The site on this DUF218 domain-containing protein asks a binder to satisfy several kinds of chemistry at once. An exposed strand edge offers backbone hydrogen bonds, while the surrounding helices and loops mix hydrophobic patches with carboxylates and amides that are costly to bury without a partner.

Target sequence: MRVVGPLIIISLMYGCINLTQVWWVGRSDQARAVDAIVVLGVAQYDGRPSPQLRARLDHALELWQEGLSPLVITTGGNQPGDRFTEAETSANYLIEGLVGVAVPVESIVQENSGSTTRESLIGVRNIMQDRGLHSVLIVTDPYHSLRSRLIAQDLGLVAYISPTRTSPLRGSSEVSRHVREALGIAVAHLIGFANLERLNK

Starting minibinder, 81 residues: DDDDLLTKAYPILSYNKDGKYEIHYNMSIYRFDENGNPVYAGILRMTKDGDEIKLEAEYFDDSITERQKERRRELLKEFIQ

Backbone model:
Amino acid sequence: MRVVGPLIIISLMYGCINLTQVWWVGRSDQARAVDAIVVLGVAQYDGRPSPQLRARLDHALELWQEGLSPLVITTGGNQPGDRFTEAETSANYLIEGLVGVAVPVESIVQENSGSTTRESLIGVRNIMQDRGLHSVLIVTDPYHSLRSRLIAQDLGLVAYISPTRTSPLRGSSEVSRHVREALGIAVAHLIGFANLERLNK
Amino acid sequence: DDDDLLTKAYPILSYNKDGKYEIHYNMSIYRFDENGNPVYAGILRMTKDGDEIKLEAEYFDDSITERQKERRRELLKEFIQ
């Protein structure tokens, strides 16, 4: 056999390992006392959270109600044409208490400027550094948990994940998201997350 | 004024792209449906840049009149003073 055959097998094994890690981390829960709970943004409708974002926010409320952190950081900017950011939408949801639980406004900081996961986590790192804080509990969908934790760790945070279990993302869409995350992580292991972000722009 | 809209105004700390903190003054707006349940009907954000005030508003419910919208802008301006 030529060198091409073994290289194909090694590449497939590498891809399978990354996919397994994405899947496994997304099914784990590292909920524990931390300095800040971080809710990663996802689609919102100009001030109204999407069902996917709402699932993340409901989970963050559970974690906050357990007393796991005195600080909640919401993340994410806006799409062109939207007047309100994902972080603003998330914060409004948490403060309003429509589900019987409210986060006090003084316990929330909104990170409004990040347009990618990495940009948002840079904002989070800066907020944490300004306060002398180190540990975060990241709330996102299962498929996104490994990459989010890895990026936060690369930025110097002590990062744990607690994925939502109520996301409306199911079936082939869920599988597709896991595959894309695994491919992104595979590339990031080779060139770093900063370079991966440049390729995706 | 004399409307049935439930409103909630609050200041919130915002971290922006230039690495600076800014206080946003938000207002959430609810109307009540025929069963008395609150329905999320709008949001306003007002920011202060020195003496200058910037307003963004979005209403999700067509039943909200222009008078009610103007009242909410006034209430939020009063709140931030």

None of these binders has been made or tested, and all structures and binding effects are predictions.

In the starting model, the binder's first strand pairs with the target backbone at Gln110 and Asn112. The rest of its sheet covers the target helix bearing Glu88, Asn92 and Glu96 and reaches the target loops around Gly47 and Phe84. All substitutions are in the binder.

## Position 60

Mutant phenylalanine 60 to arginine shows greatly diminished predicted binding. The ring originally rests against target Gly47 and Arg48, and the mutant cannot be placed reliably. A positive charge beside that target arginine is a plausible cause.

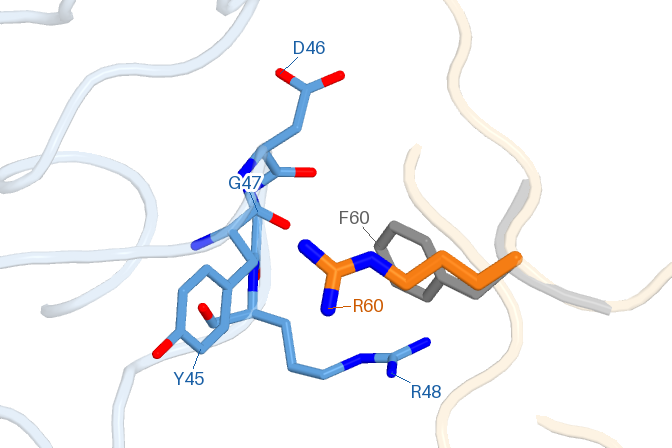
Phenylalanine 60 (gray) to arginine (orange), laid onto the earlier pose, with target Tyr45, Asp46, Gly47 and Arg48 in blue. Dashes in these pictures mark polar contacts in a single prediction; the discussion ignores those that don't recur across predictions.

## Positions 12 and 15

Binding after isoleucine 12 to phenylalanine and tyrosine 15 to aspartate is predicted to be far worse than at the start. Binder Ile12 normally touches target Val105, Ile108 and Gln110, while binder Tyr15 lies against target Glu111, Gly123, Asn126 and Ile127. No convincing complex emerges. Aspartate may be repelled by target Glu111, though crowding at binder position 12 could also contribute.

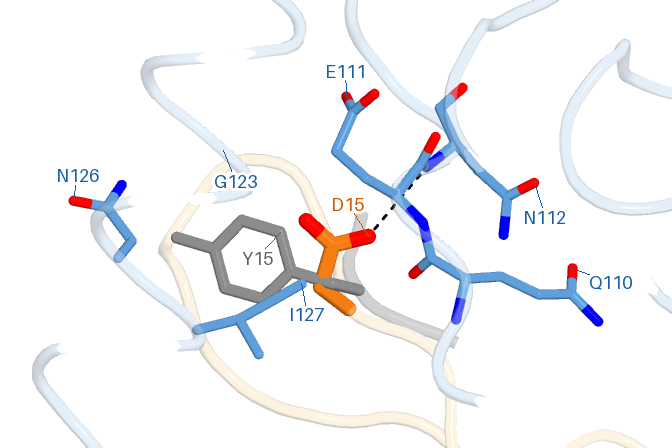
Tyrosine 15 to aspartate, with target Glu111, Gly123, Asn126 and Ile127.

## Position 13

Leucine 13 to phenylalanine is expected to bind much more loosely than the starting design. The leucine contacts target Val109 and pairs its backbone with target Gln110. The mutant's placement is uncertain, perhaps because a rigid ring fits poorly beside the paired strands.

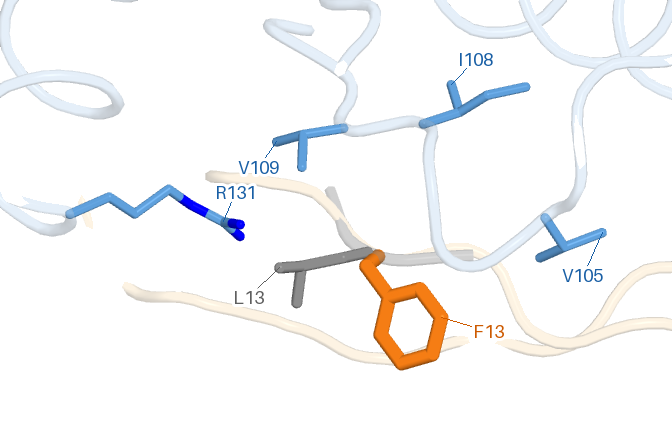
Leucine 13 to phenylalanine, with target Val105, Ile108, Val109 and Arg131.

## Positions 12 and 56

The computed effect on affinity of isoleucine 12 to glutamine with glutamate 56 to tyrosine is strongly detrimental. Binder Glu56 only grazes target Arg83 and Phe84, whereas binder Ile12 occupies a largely hydrophobic patch. An amide probably suits that patch poorly, but there is no dependable model of the complex, and either substitution could be responsible.

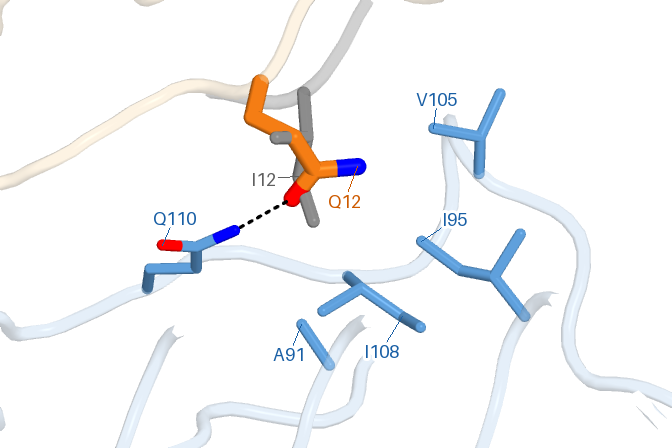
Isoleucine 12 to glutamine, with target Ala91, Ile95, Val105, Ile108 and Gln110.

## Positions 26 and 70

Mutant asparagine 26 to tyrosine with glutamate 70 to lysine shows greatly enhanced predicted binding. The asparagine hydrogen-bonds to target Asn92. The tyrosine instead lies against target Glu88 and Asn92 and hydrogen-bonds to Glu88 and Gln110, covering polar surface while giving it a partner. Binder Tyr10 also gains a hydrogen bond to target Glu96, and binder Ile12 shifts onto target Ala91 and Ile95.

Binder position 70 makes no lasting contact in either form, so the tyrosine is the likelier cause, although nothing separates the two. Both are carried forward in the best design so far.

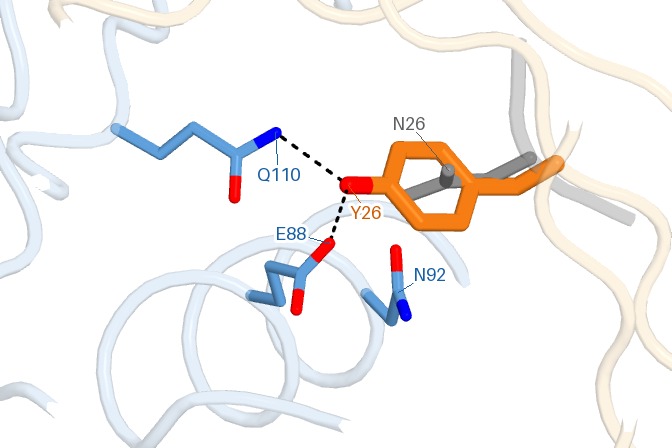
Asparagine 26 to tyrosine, with target Glu88, Asn92 and Gln110.

## Position 7

Modelled binding after threonine 7 to valine is better than that of the best design so far. Neither side chain holds a target contact, so there is no direct explanation, though valine may stabilize the strand. Elsewhere, binder Tyr40 gains a hydrogen bond to the backbone of target Asp46, and binder Glu58 no longer sits close to that like charge. Valine is kept, and this becomes the best design so far.

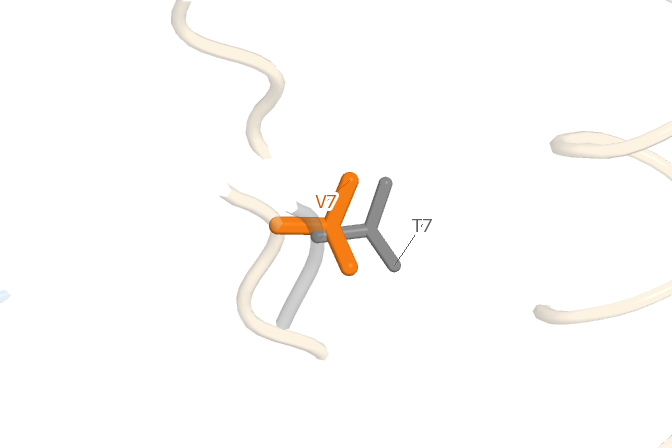
Threonine 7 to valine, with no target residue near enough to draw.

## Positions 6 and 17

Leucine 6 to histidine with lysine 17 to threonine is expected to bind far more loosely than the best design so far. Binder position 6 stays off the interface. The lysine leans on target Ser113, while the threonine touches target Glu119 and makes backbone hydrogen bonds to target Ser113 and Asn126. These local gains do not explain the result, but binder Tyr10 loses its hold on target Glu96.

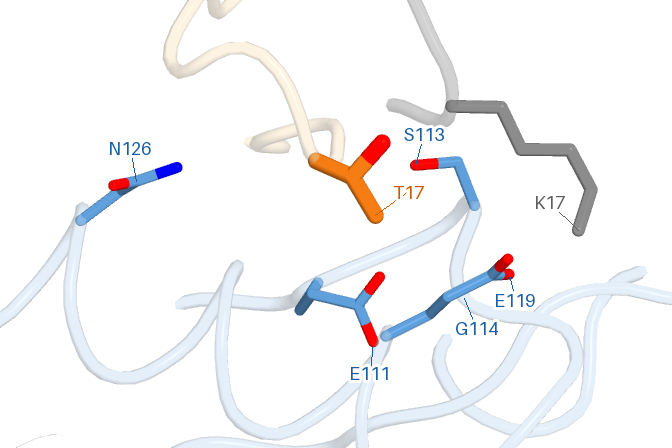
Lysine 17 to threonine, with the old binder laid onto the new pose, near target Ser113, Glu119 and Asn126.

## Positions 11 and 13

The predicted effect of proline 11 to phenylalanine with leucine 13 to glutamine is severely detrimental. Either residue at binder position 11 merely brushes target Val105. The glutamine keeps the strand pairing and adds hydrogen bonds to target Arg131 and the Glu106 backbone. However, binder Tyr10 and Ser14 lose their bonds to target Glu96 and Asn112, respectively, suggesting that the strand seats less well.

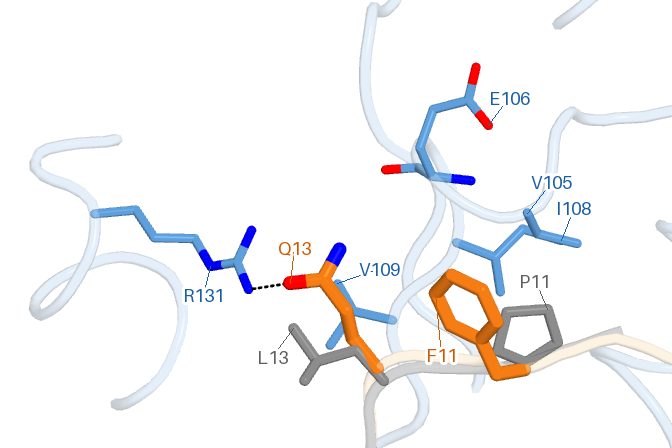
Leucine 13 to glutamine and proline 11 to phenylalanine, with target Val105, Glu106, Val109 and Arg131.

## Positions 15 and 43

Mutant tyrosine 15 to glutamine with isoleucine 43 to tyrosine has sharply diminished computed binding. The glutamine still pairs with target Gln110 and Asn112 and touches Ile127, but gives up target Glu111, Ser113, Gly123 and Asn126. Binder Tyr43 retains contact with target Phe84 and Asn92 and adds a bond to the target's Gly47 backbone. Losing the broad ring at binder position 15 seems the likelier cost.

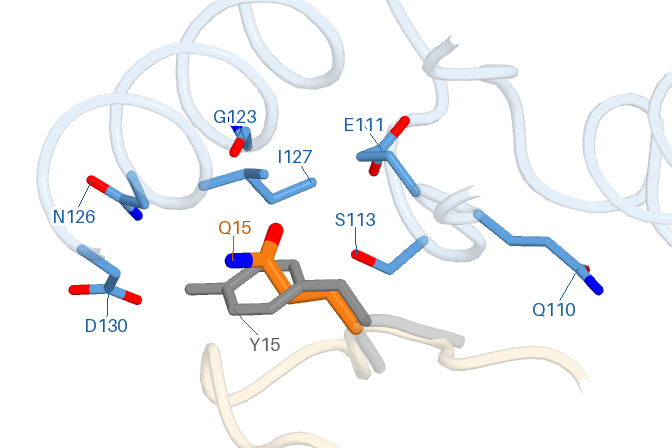
Tyrosine 15 to glutamine, with target Glu111, Ser113, Gly123, Asn126 and Ile127.

## Positions 10 and 58

Binding after tyrosine 10 to methionine and glutamate 58 to lysine is predicted to be far worse than that of the best design so far. No trustworthy bound arrangement is found. Methionine cannot reproduce the tyrosine's hydrogen bonds to target Asn92 and Glu96. The glutamate has a backbone hydrogen bond with target Arg83, which might repel a lysine.

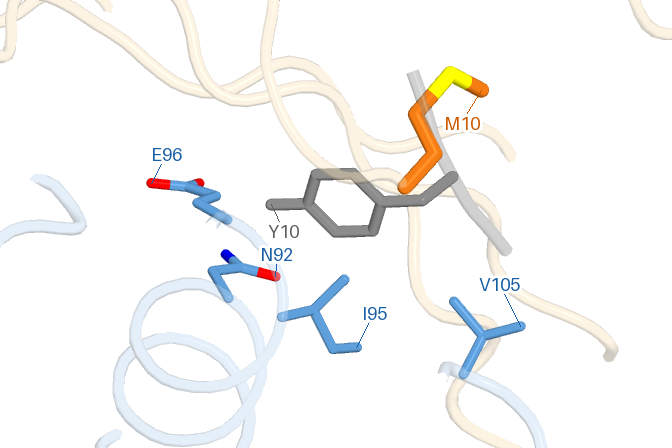
Tyrosine 10 to methionine, laid onto the earlier pose, with target Asn92, Ile95, Glu96 and Val105.

## Positions 12 and 24

Isoleucine 12 to leucine with histidine 24 to serine is expected to loosen binding greatly. Leucine keeps target Ile95 but trades target Ala91, Asn92 and Gln110 for Val105 and Ile108, so side-chain branching may matter here. Serine loses the histidine's faint contact with target Gln110 and Asn112, which could also count.

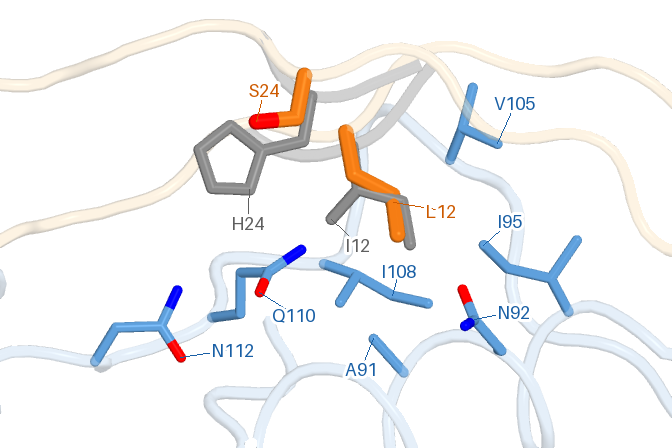
Isoleucine 12 to leucine and histidine 24 to serine, with target Ala91, Ile95, Val105, Ile108, Gln110 and Asn112.

## Positions 26 and 58

The modelled effect on affinity of tyrosine 26 to leucine with glutamate 58 to tryptophan is heavily detrimental. Leucine still covers target Glu88 and Asn92 but cannot hydrogen-bond to Glu88 or Gln110. Tryptophan simply retains the backbone bond with target Arg83. This fits a role for the tyrosine hydroxyl, although the bulky tryptophan may carry its own penalty.

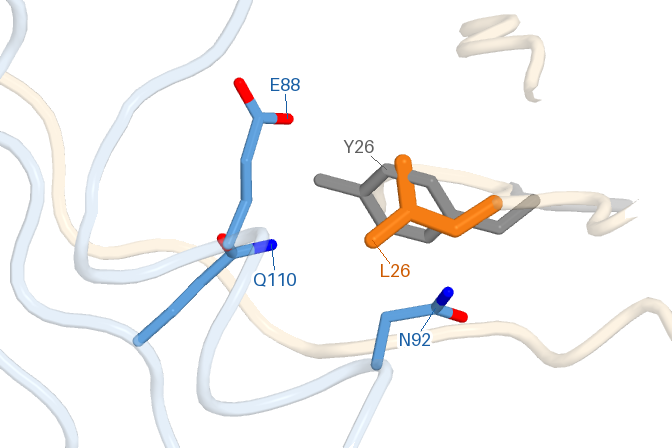
Tyrosine 26 to leucine, with target Glu88, Asn92 and Gln110.

## Positions 13 and 57

Mutant leucine 13 to phenylalanine with alanine 57 to serine shows much diminished predicted binding. Phenylalanine preserves pairing with target Gln110, and serine stays against target Phe84 while adding a bond to the Arg83 backbone. These contacts do not explain the drop, but binder Tyr10 and Ile12 part from target Glu96 and Ala91, respectively. The same phenylalanine also fares badly alone in the starting design.

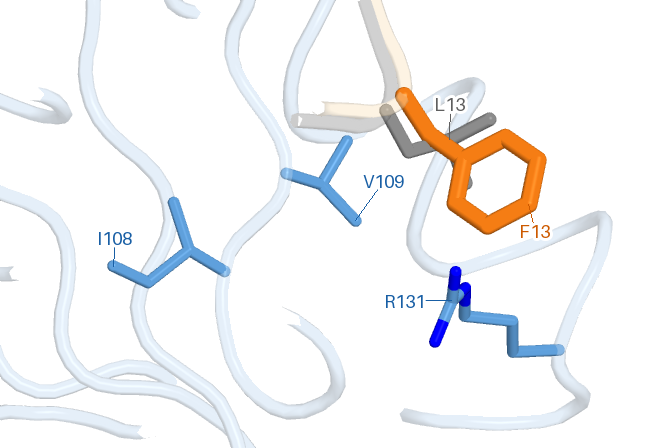
Leucine 13 to phenylalanine, with target Ile108, Val109 and Arg131.

## Position 40

Tyrosine 40 to leucine is expected to bind far more loosely than the best design so far. The tyrosine rests on target Arg48 and hydrogen-bonds to the Asp46 backbone, whereas leucine only skims target Glu96. As the sole substitution, it suggests that the tyrosine anchors the sheet to this target loop.

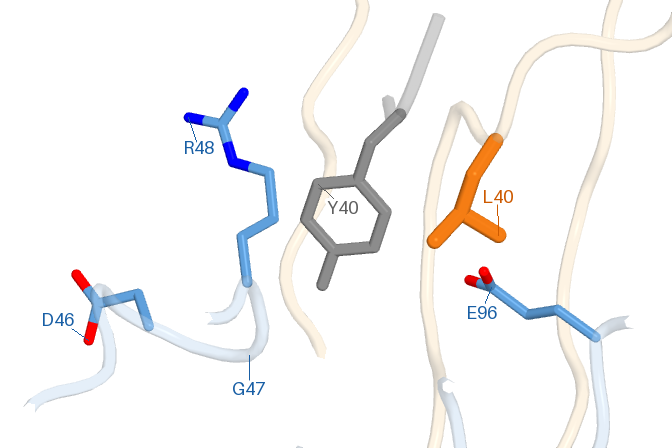
Tyrosine 40 to leucine, with target Asp46, Gly47, Arg48 and Glu96.

## Positions 15 and 40

The predicted effect of tyrosine 15 to threonine with tyrosine 40 to glutamine is strongly detrimental. Threonine keeps most of the backbone pairing but rests only against target Ile127. Glutamine leaves the target's Asp46 loop and bonds to target Asn92 instead. Smaller polar side chains apparently cannot replace both rings, though each one's share of the loss is unknown.

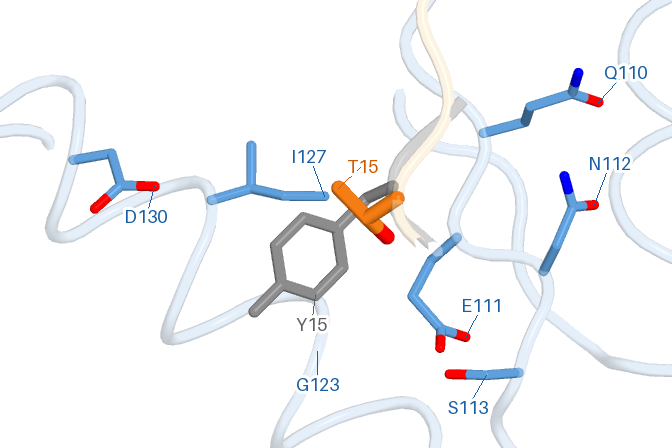
Tyrosine 15 to threonine, with target Gln110, Glu111, Asn112, Ser113, Gly123 and Ile127.

## What the predictions favor

The best design overall carries threonine 7 to valine, asparagine 26 to tyrosine and glutamate 70 to lysine, and is predicted to bind far better than the start.

Final sequence: DDDDLLVKAYPILSYNKDGKYEIHYYMSIYRFDENGNPVYAGILRMTKDGDEIKLEAEYFDDSITERQKKRRRELLKEFIQ

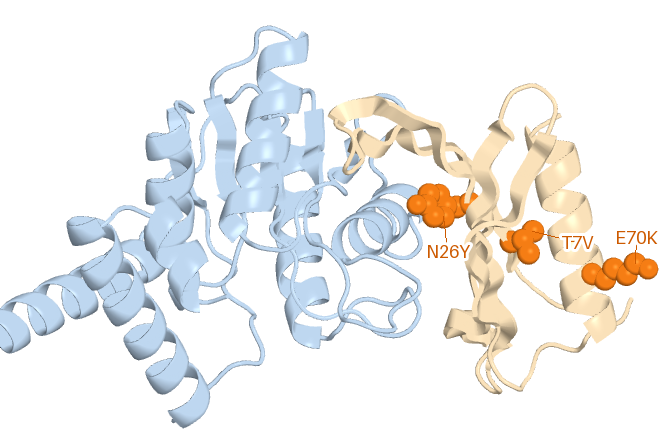
The final complex, with the target pale blue, the binder pale orange and the side chains that differ from the start as orange spheres.

The predictions favor a binder strand paired with target Gln110 through Ser113, supported by tyrosines that combine broad contact with hydrogen bonding. Binder Tyr10 serves target Asn92 and Glu96, binder Tyr15 target Asn126 and Ile127, binder Tyr26 target Glu88 and Gln110, and binder Tyr40 target Asp46 and Arg48. Of these tyrosines, only Tyr40 is tested alone. The binder's first strand does best with isoleucine at 12, leucine at 13 and, away from the interface, valine at 7.

The predictions disfavor trading those tyrosines for aliphatic or small polar residues, placing phenylalanine at binder position 13, or replacing binder Phe60 with arginine. They also give little reason to pursue an extra local hydrogen bond at the expense of the wider interface, particularly the contact between binder Tyr10 and target Glu96, which repeatedly erodes in mutants computed to bind less well.